Designing a minibinder for a DUF1854 domain-containing protein

The target is a bacterial DUF1854 domain-containing protein, possibly one domain of a longer chain.

Target sequence: MPYNIEDELKMLDPKKVHFQKDKYNRIKMTIDGEIEYSEVRPVMSSPLSSPETYVSFYEIKDDKKDKEIGIIDDINKLDSESKKLIKEELKKEYFMPQIIRINSMNESHGVMKFDVETDKGRRIFETRYKEDIRKLIGGRIIIRDADGNRYEISDFRKLDQRSMNLIDTEI

The starting binder is a helical protein of 80 residues: PSDEEFEERINRAVDEFLKRKGYDPNDKAETFKKLLAEHPDDFREAKEEVVEELVKLGYDEYTTRVAFKKYVIPKIKEKQ

Backbone model:
């Protein structure tokens, strides 16, 4: 039984897709002036070498990626308003400070507050949910703050002892 | 990890899947065209297995999903 390759791969025509922000800085996506997604997020395939090609878009529900809407082969083919907005959003996702030391971690009123030194300077931020702190293979930890910014510990076992003790106690 | 290492691990995971399922890993353009046209369940299985393997290595799930498509799309469109 034949399948439409375009349906299986979910390729979108960039000329039929428009993006705009609402007053809460959520990115709305419209296809053919007809289908509307109230909040979407772009995902890069090659974040270091080619961040603007083969970019996927996910519908966001309950502050989580839900389903893949589709992929655009080159966001430079978008209309100028959409292109500017998506490039700015991808730049935010690409920017990920590397945590080199944890000054403090404190839980208060259901949120975890971090004070850290990074390769891009000191950062003070809060997480909203415990799922915002993800321990991965190889000692890697990814932390997402309440504003959607992401921070990385490449290998927590290589941090100073105080930072490692904070991680062991609180994570 | 560099983009080159990421792409190499995707390629290796695809090679292992194709060999296990009896497909030719040396002609990926023809193989992926056949999977999409005649064996879409195998195509979806390949995707999920590659994603699972790379996530276990610490790569982001969503980045890997779109990178798998980036791996496949040029092969079926340009290398006919």
């Amino acid at each position: 039984m034949p399948y439409n390759i375009e349906d299986e791969l979910k390729m979108l025509d960039p000329k039929k897709v428009h993006f705009q922000k609402d007053k809460y800085n959520r990115i709305k996506m419209t296809i053919d002036g007809e289908i509307e997604y109230s909040e979407v997020r772009p995902v890069m395939s090659s974040p270091l070498s080619s961040p603007e090609t083969y970019v996927s878009f996910y519908e966001i529900k309950d502050d989580k990626k839900d389903k893949e809407i589709g992929i655009i082969d080159d966001i430079n083919k978008l209309d100028s308003e959409s292109k500017k907005l998506i490039k700015e959003e991808l730049k935010k996702e690409y920017f990920m400070p590397q945590i080199i030391r944890i000054n403090s971690m404190n839980e208060s009123h259901g949120v975890m507050k971090f004070d850290v030194e990074t390769d891009k300077g000191r950062r003070i931020f809060e997480t909203r949910y415990k799922e915002d702190i993800r321990k991965l293979i190889g000692g890697r930890i990814i932390i997402r703050d309440a504003d959607g910014n992401r921070y990385e510990i490449s290998d927590f076992r290589k941090l100073d002892q105080r930072s490692m003790n904070l991680i062991d106690t609180e994570i | 990890p560099s983009d080159e290492e990421f792409e190499e691990r995707i390629n290796r995971a695809v090679d292992e899947f194709l060999k296990r399922k009896g497909y030719d890993p040396n002609d990926k353009a023809e193989t992926f065209k056949k999977l999409l046209a005649e064996h879409p369940d195998d195509f979806r299985e390949a995707k999920e297995e590659v994603v699972e393997e790379l996530v276990k290595l610490g790569y982001d799930e969503y980045t890997t999903r779109v990178a798998f498509k980036k791996y496949v799309i040029p092969k079926i469109k340009e290398k006919q």

The target's site combines a short helix bearing Ile5, Glu8 and Leu9, a loop running from Ser45 to Ser50, and strands bearing Val43, Tyr54, Tyr58 and Ile71. All structures and effects here are computed by comparing modelled interfaces, and none is measured. Each variant changes the binder and is compared with the reference, the best design so far.

1. Does changing tyrosine 62 to phenylalanine, arginine 65 to lysine, valine 66 to leucine and isoleucine 73 to glutamate weaken or strengthen the association? Prediction: It weakens it greatly, and no reliable complex emerges. In the reference, binder Tyr62 rests on target Val43, Tyr58 and Lys65, and binder Val66 on target Ser45, Ser56 and Ile71. Binder Ile73 meets target Leu9, Met11 and Tyr54, a largely nonpolar patch that may reject a charge, though any of the changes could contribute.

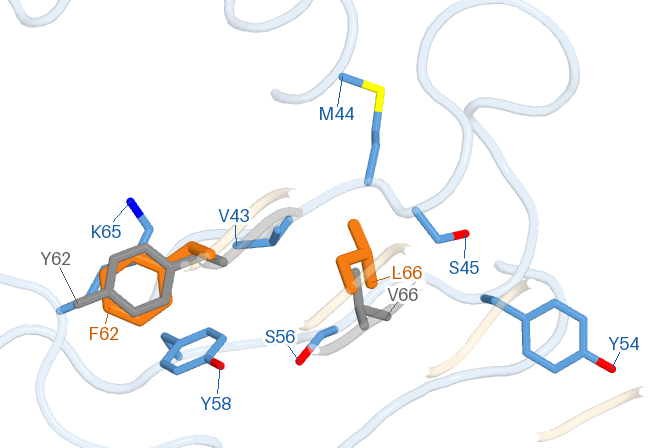
Valine 66 to leucine and tyrosine 62 to phenylalanine, overlaid on the earlier pose near target Val43, Ser45 and Tyr58, with old side chains gray, new ones orange and target residues blue. Here and below, any dashes link polar atoms that lie close in one sampled model; a bond that most other predictions lack is treated as absent in the text.

2. Suppose aspartate 3 to serine, alanine 37 to valine, arginine 44 to aspartate and lysine 69 to threonine were present. Would this be a poorer binder? Prediction: Yes, far poorer, with no dependable placement. Binder Asp3 normally hydrogen-bonds to the backbone of target Leu48 and Ser49, which a neutral serine may do less well. Binder Arg44 forms a salt bridge with target Glu8, where aspartate could instead be repelled.

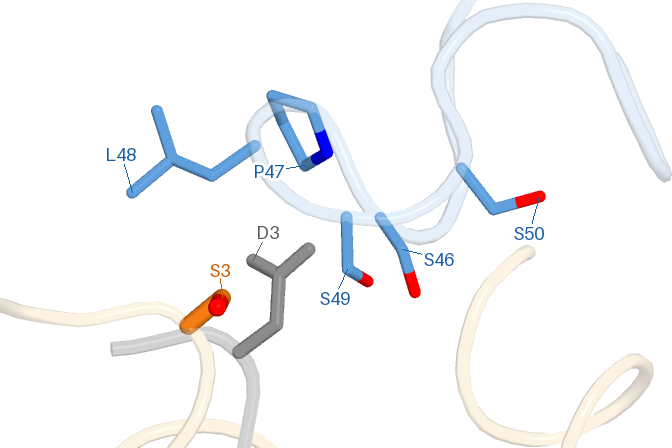
Aspartate 3 to serine beside target Ser46, Leu48 and Ser49.

3. Would you expect glycine 58 to tyrosine and isoleucine 76 to tyrosine to loosen the binder's hold? Prediction: Yes, it loosens sharply, leaving the pose uncertain. Binder Gly58 only grazes target Leu136 and Ile137, and binder Ile76 grazes target Ile5 and Leu9. Large rings might crowd these margins or distort the binder, but such light contacts do not settle the cause.

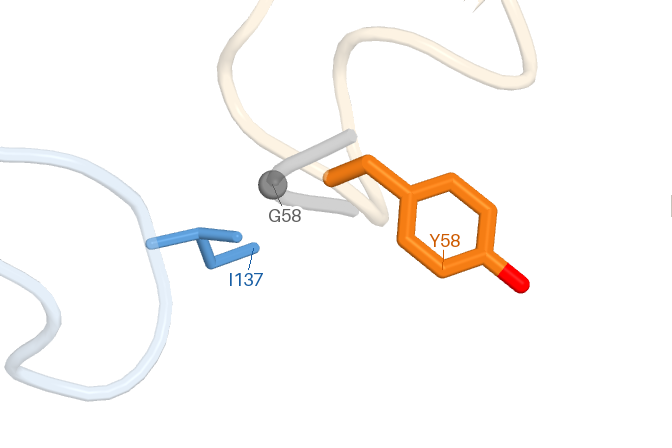
Glycine 58 to tyrosine, overlaid on the earlier pose near target Ile137.

4. Does changing proline 1 to methionine, valine 66 to alanine, proline 74 to glutamate and lysine 77 to arginine weaken or strengthen the association? Prediction: It strengthens it. Binder Arg77 hydrogen-bonds to target Tyr54 and pairs with target Asp73, where lysine had no lasting contact. Binder Glu74 now leans on that same tyrosine, and removing proline may steady its helix. Binder Ala66 touches less than valine did, keeping only target Ser45. All four changes enter the reference.

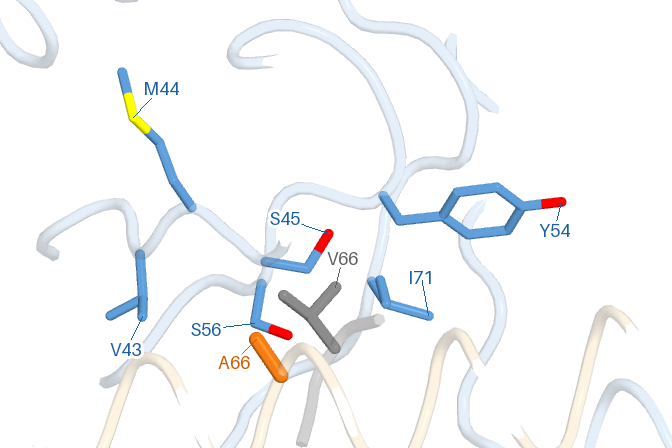
Valine 66 to alanine near target Ser45, Ser56 and Ile71.

5. Suppose methionine 1 to proline, arginine 9 to lysine, alanine 66 to leucine and arginine 77 to lysine were present. Would this be a poorer binder? Prediction: Yes, a poorer one. Binder Leu66 spreads across target Val43 to Ser45, Tyr54 to Ser56, and Ile71, but binder Lys77 loses arginine's hydrogen bond and salt bridge. Packing also fades between binder Leu36 and target Leu9. More contact at one spot need not improve the whole fit.

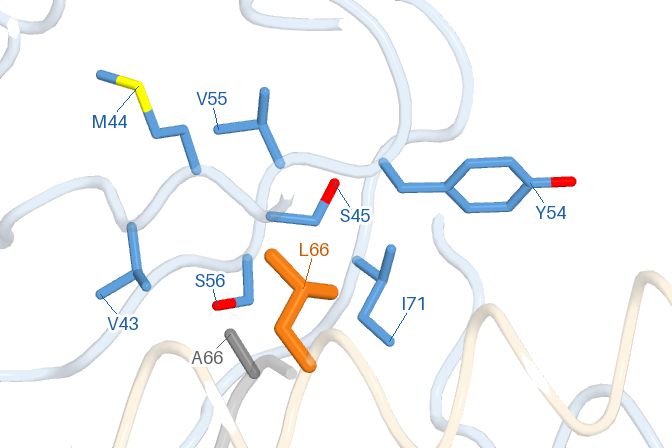
Alanine 66 to leucine among target Val43, Ser45, Tyr54 and Ile71.

6. Would you expect lysine 33 to isoleucine and lysine 69 to threonine to loosen the hold? Prediction: No, it tightens. Binder residue 33 still meets target Ile5, now with a nonpolar side chain that plausibly suits it better. Binder Thr69 stays against target Ile71 but gives up lysine's backbone hydrogen bond to target Leu9 and salt bridge to target Glu68. Binder Lys47 takes over that glutamate, perhaps compensating. Both changes are kept.

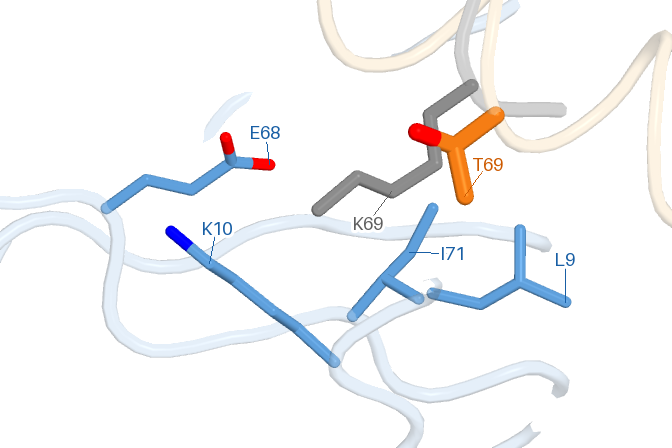
Lysine 69 to threonine near target Leu9, Glu68 and Ile71.

7. Does changing proline 40 to valine and tyrosine 71 to methionine weaken or strengthen the association? Prediction: It strengthens it. Binder residue 40 lies against target Glu8 before and after, and binder residue 71 has no stable contact either way. Hydrogen bonds appear elsewhere, from binder Glu7 to target Ser46 and from binder Lys70 to target Ser50, suggesting an indirect adjustment of fit. This variant becomes the reference.

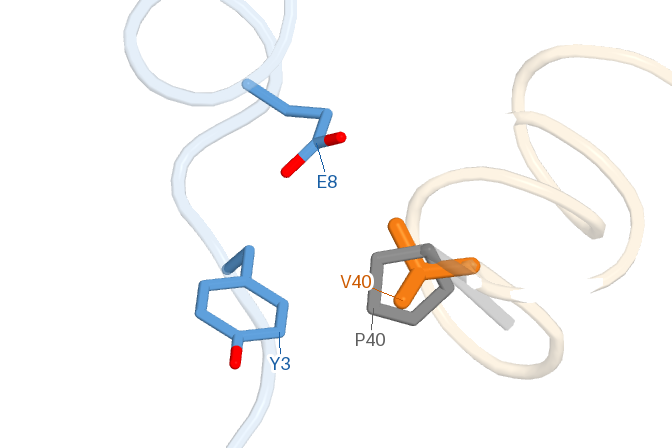
Proline 40 to valine near target Tyr3 and Glu8.

8. Suppose isoleucine 33 to leucine and glutamate 74 to leucine were present. Would this be a poorer binder? Prediction: Yes, much poorer. Binder Leu74 retains the contact with target Tyr54, but binder Leu33 merely brushes target Ile5. Binder Leu36 also slips off target Glu8 and Leu9, and binder Asp3 off target Ser46. Side-chain shape may matter as much as nonpolar character, although neither change is tested alone.

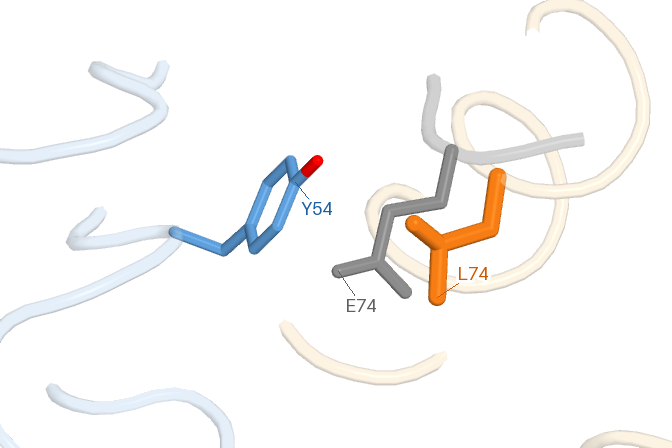
Glutamate 74 to leucine beside target Tyr54, with the old binder overlaid on the new pose.

9. Would you expect arginine 65 to glutamine and lysine 70 to tyrosine to loosen the hold? Prediction: Yes, severely, and no trustworthy pose remains. Binder Arg65 only skims target Tyr58. Binder Lys70, however, lies along target Ser45 and Tyr54 and hydrogen-bonds to target Ser46 and Ser50. A rigid ring probably cannot reproduce that flexible, polar reach.

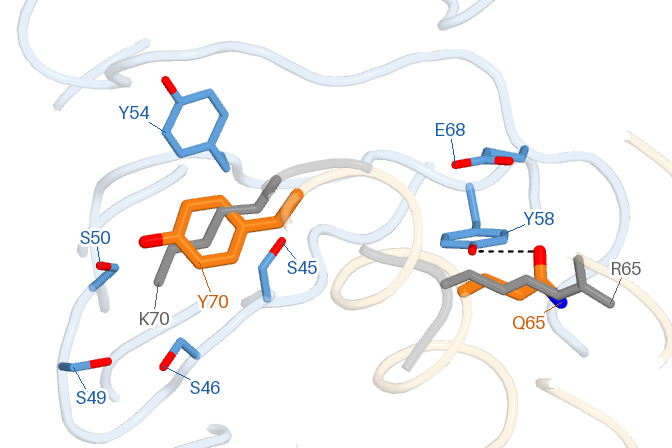
Lysine 70 to tyrosine and arginine 65 to glutamine near target Ser46, Ser50, Tyr54 and Tyr58.

10. Does changing arginine 65 to lysine and threonine 69 to lysine weaken or strengthen the association? Prediction: It weakens it greatly. Binder Lys69 regains its salt bridge with target Glu68, and binder residue 65 still just skims target Tyr58. Meanwhile, binder Asp3 loses its packing on target Ser46 and Ser49 and a hydrogen bond to the latter. The binder may be shifting at the expense of its grip on the loop.

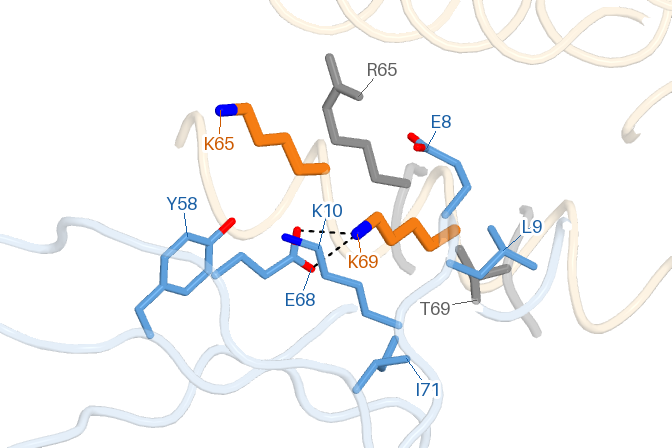
Threonine 69 to lysine and arginine 65 to lysine near target Leu9, Tyr58, Glu68 and Ile71.

11. Suppose phenylalanine 43 to tryptophan and arginine 44 to methionine were present. Would this be a poorer binder? Prediction: Yes, a poorer one. Binder Trp43 sits on target Leu9 as phenylalanine did, gaining no new partner. Uncharged binder Met44 forfeits the salt bridge to target Glu8, a plausible cost, and binder Val40 also leaves that glutamate.

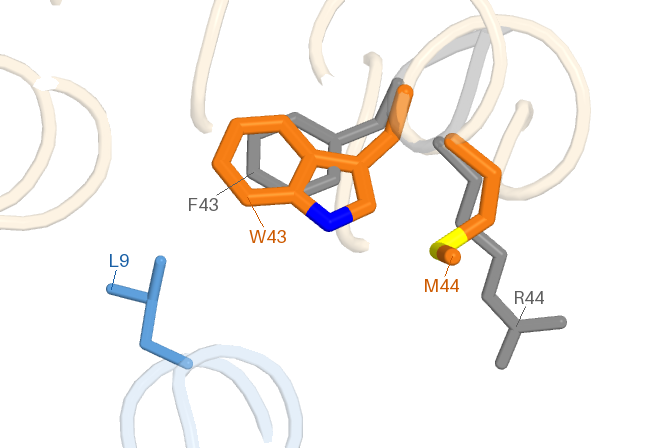
Phenylalanine 43 to tryptophan and arginine 44 to methionine, with target Leu9 drawn and the old binder overlaid on the new pose.

12. Would you expect lysine 70 to glutamine, valine 72 to phenylalanine, glutamate 74 to tryptophan and isoleucine 76 to aspartate to loosen the hold? Prediction: Yes, drastically, with no credible complex. Glutamine may fall short of the target serines that binder Lys70 reaches. Bulky rings could crowd target Leu9 and Tyr54, where binder Val72 and Glu74 respectively rest, and aspartate brings charge near target Ile5. These effects cannot be separated.

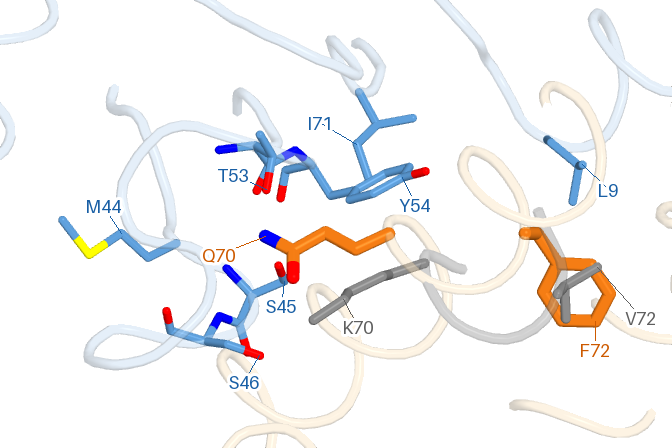
Lysine 70 to glutamine and valine 72 to phenylalanine, overlaid on the earlier pose near target Leu9, Ser46 and Tyr54.

13. Does changing methionine 1 to proline, valine 40 to proline, threonine 69 to lysine and methionine 71 to tyrosine weaken or strengthen the association? Prediction: It weakens it. Binder Lys69 recovers its bonds to target Glu68 and the target Leu9 backbone, but binder Lys47 loses that glutamate. Binder Pro40 leaves target Glu8, and binder Ile33 leaves target Ile5. The restored bonds apparently do not offset losses along the target helix.

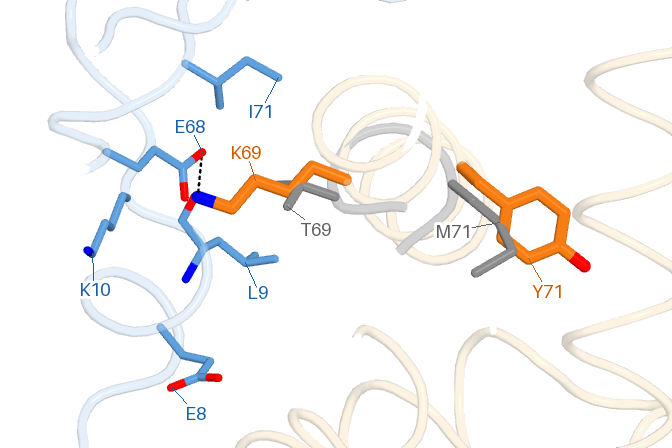
Threonine 69 to lysine and methionine 71 to tyrosine, with target Leu9, Glu68 and Ile71 drawn.

14. Suppose leucine 36 to methionine, arginine 65 to glutamine, alanine 66 to leucine and lysine 70 to arginine were present. Would this be a poorer binder? Prediction: Yes, far poorer. Binder Met36 keeps target Ile5 but drops target Glu8 and Leu9. Binder Leu66 again touches the strands broadly, while binder Arg70 hydrogen-bonds to target Ser45 and Ser46, losing target Ser50. Binder Asp3 loses its bonds to the target loop's backbone, perhaps because the larger side chains displace the binder.

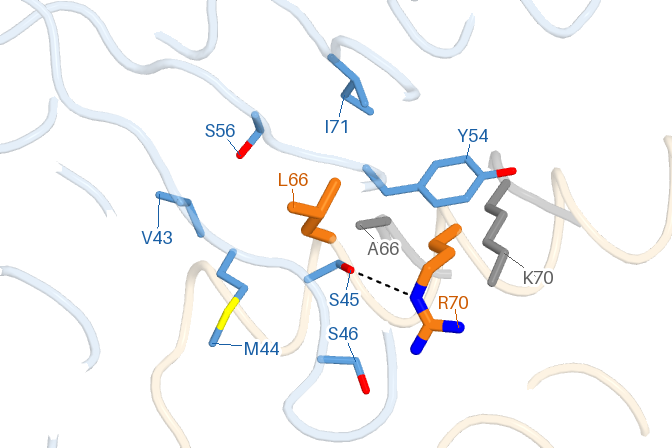
Alanine 66 to leucine and lysine 70 to arginine near target Ser45, Ser46 and Tyr54.

15. Would you expect alanine 37 to serine and alanine 67 to threonine to loosen the hold? Prediction: No, it tightens. Where alanine only brushed target Ser45, binder Thr67 hydrogen-bonds to its backbone. Binder Ser37 comes lightly against target Asn4 and Ile5. Small hydroxyl side chains seem to suit these positions, even though binder Glu7 loses its bond to target Ser46. Both changes are kept.

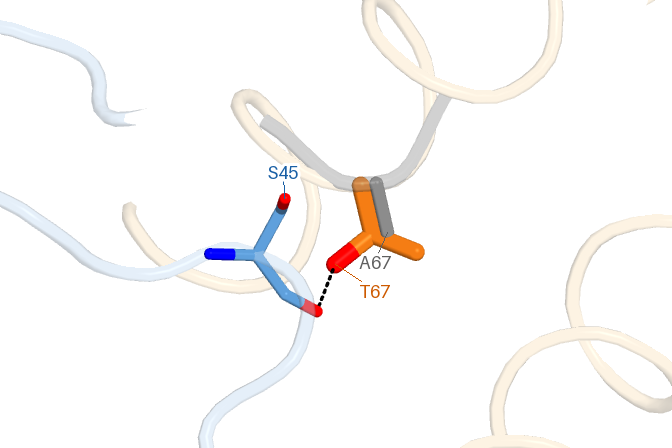
Alanine 67 to threonine beside target Ser45.

16. Does changing leucine 36 to lysine, arginine 65 to threonine, glutamate 74 to aspartate and isoleucine 76 to threonine weaken or strengthen the association? Prediction: It weakens it greatly, and the binder finds no convincing position. In the reference, binder Leu36 covers target Ile5, Glu8 and Leu9, binder Glu74 meets target Tyr54, and binder Ile76 meets target Met1. Charged or shorter replacements could undermine this packing.

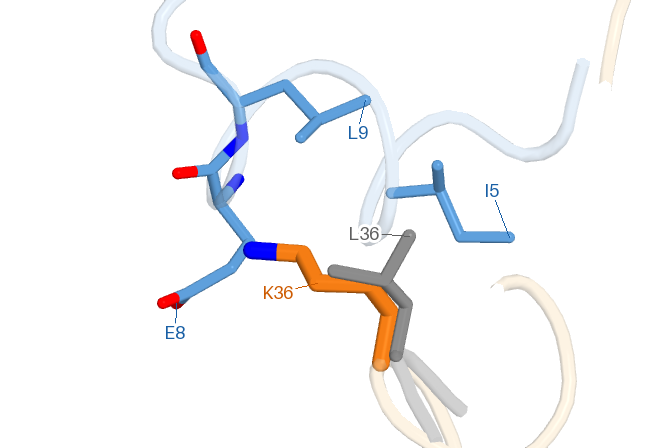
Leucine 36 to lysine, overlaid on the earlier pose near target Ile5, Glu8 and Leu9.

The best design is variant 15, which also carries the changes from variants 4, 6 and 7. It has a confidently modelled interface and is predicted to bind far better than the start.

Final sequence: MSDEEFEERINRAVDEFLKRKGYDPNDKAETFIKLLSEHVDDFREAKEEVVEELVKLGYDEYTTRATFTKMVIEKIREKQ

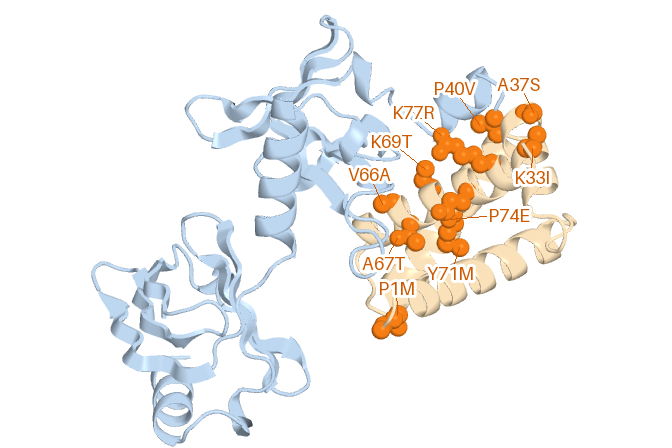
The final complex, with the target pale blue, the binder pale orange and side chains that differ from the start as orange spheres.

Because changes came in groups, each positional preference is an inference. Against the target's helix and nearby nonpolar residues, the predictions favor hydrophobic binder side chains: Ile33, Leu36, Phe43, Val72, Ile73 and Ile76. Along the target's serine-rich loop, they favor hydrogen bonds from binder Asp3, Thr67 and Lys70. Positive binder residues Arg44, Lys47 and Arg77 pair with target Glu8, Glu68 and Asp73, respectively. Over the strands, the favored design places binder Tyr62 on target Tyr58 and binder Glu74 on target Tyr54, with compact side chains at binder positions 66 and 69.

The predictions argue against leucine at binder position 66, restoring lysine at 69, replacing Lys70, or putting charge into the nonpolar contacts. Every variant replacing binder Arg65 also fares far worse, which its faint contact does not explain. Added local contacts tend not to pay when the modelled grip on the target's helix or loop slips.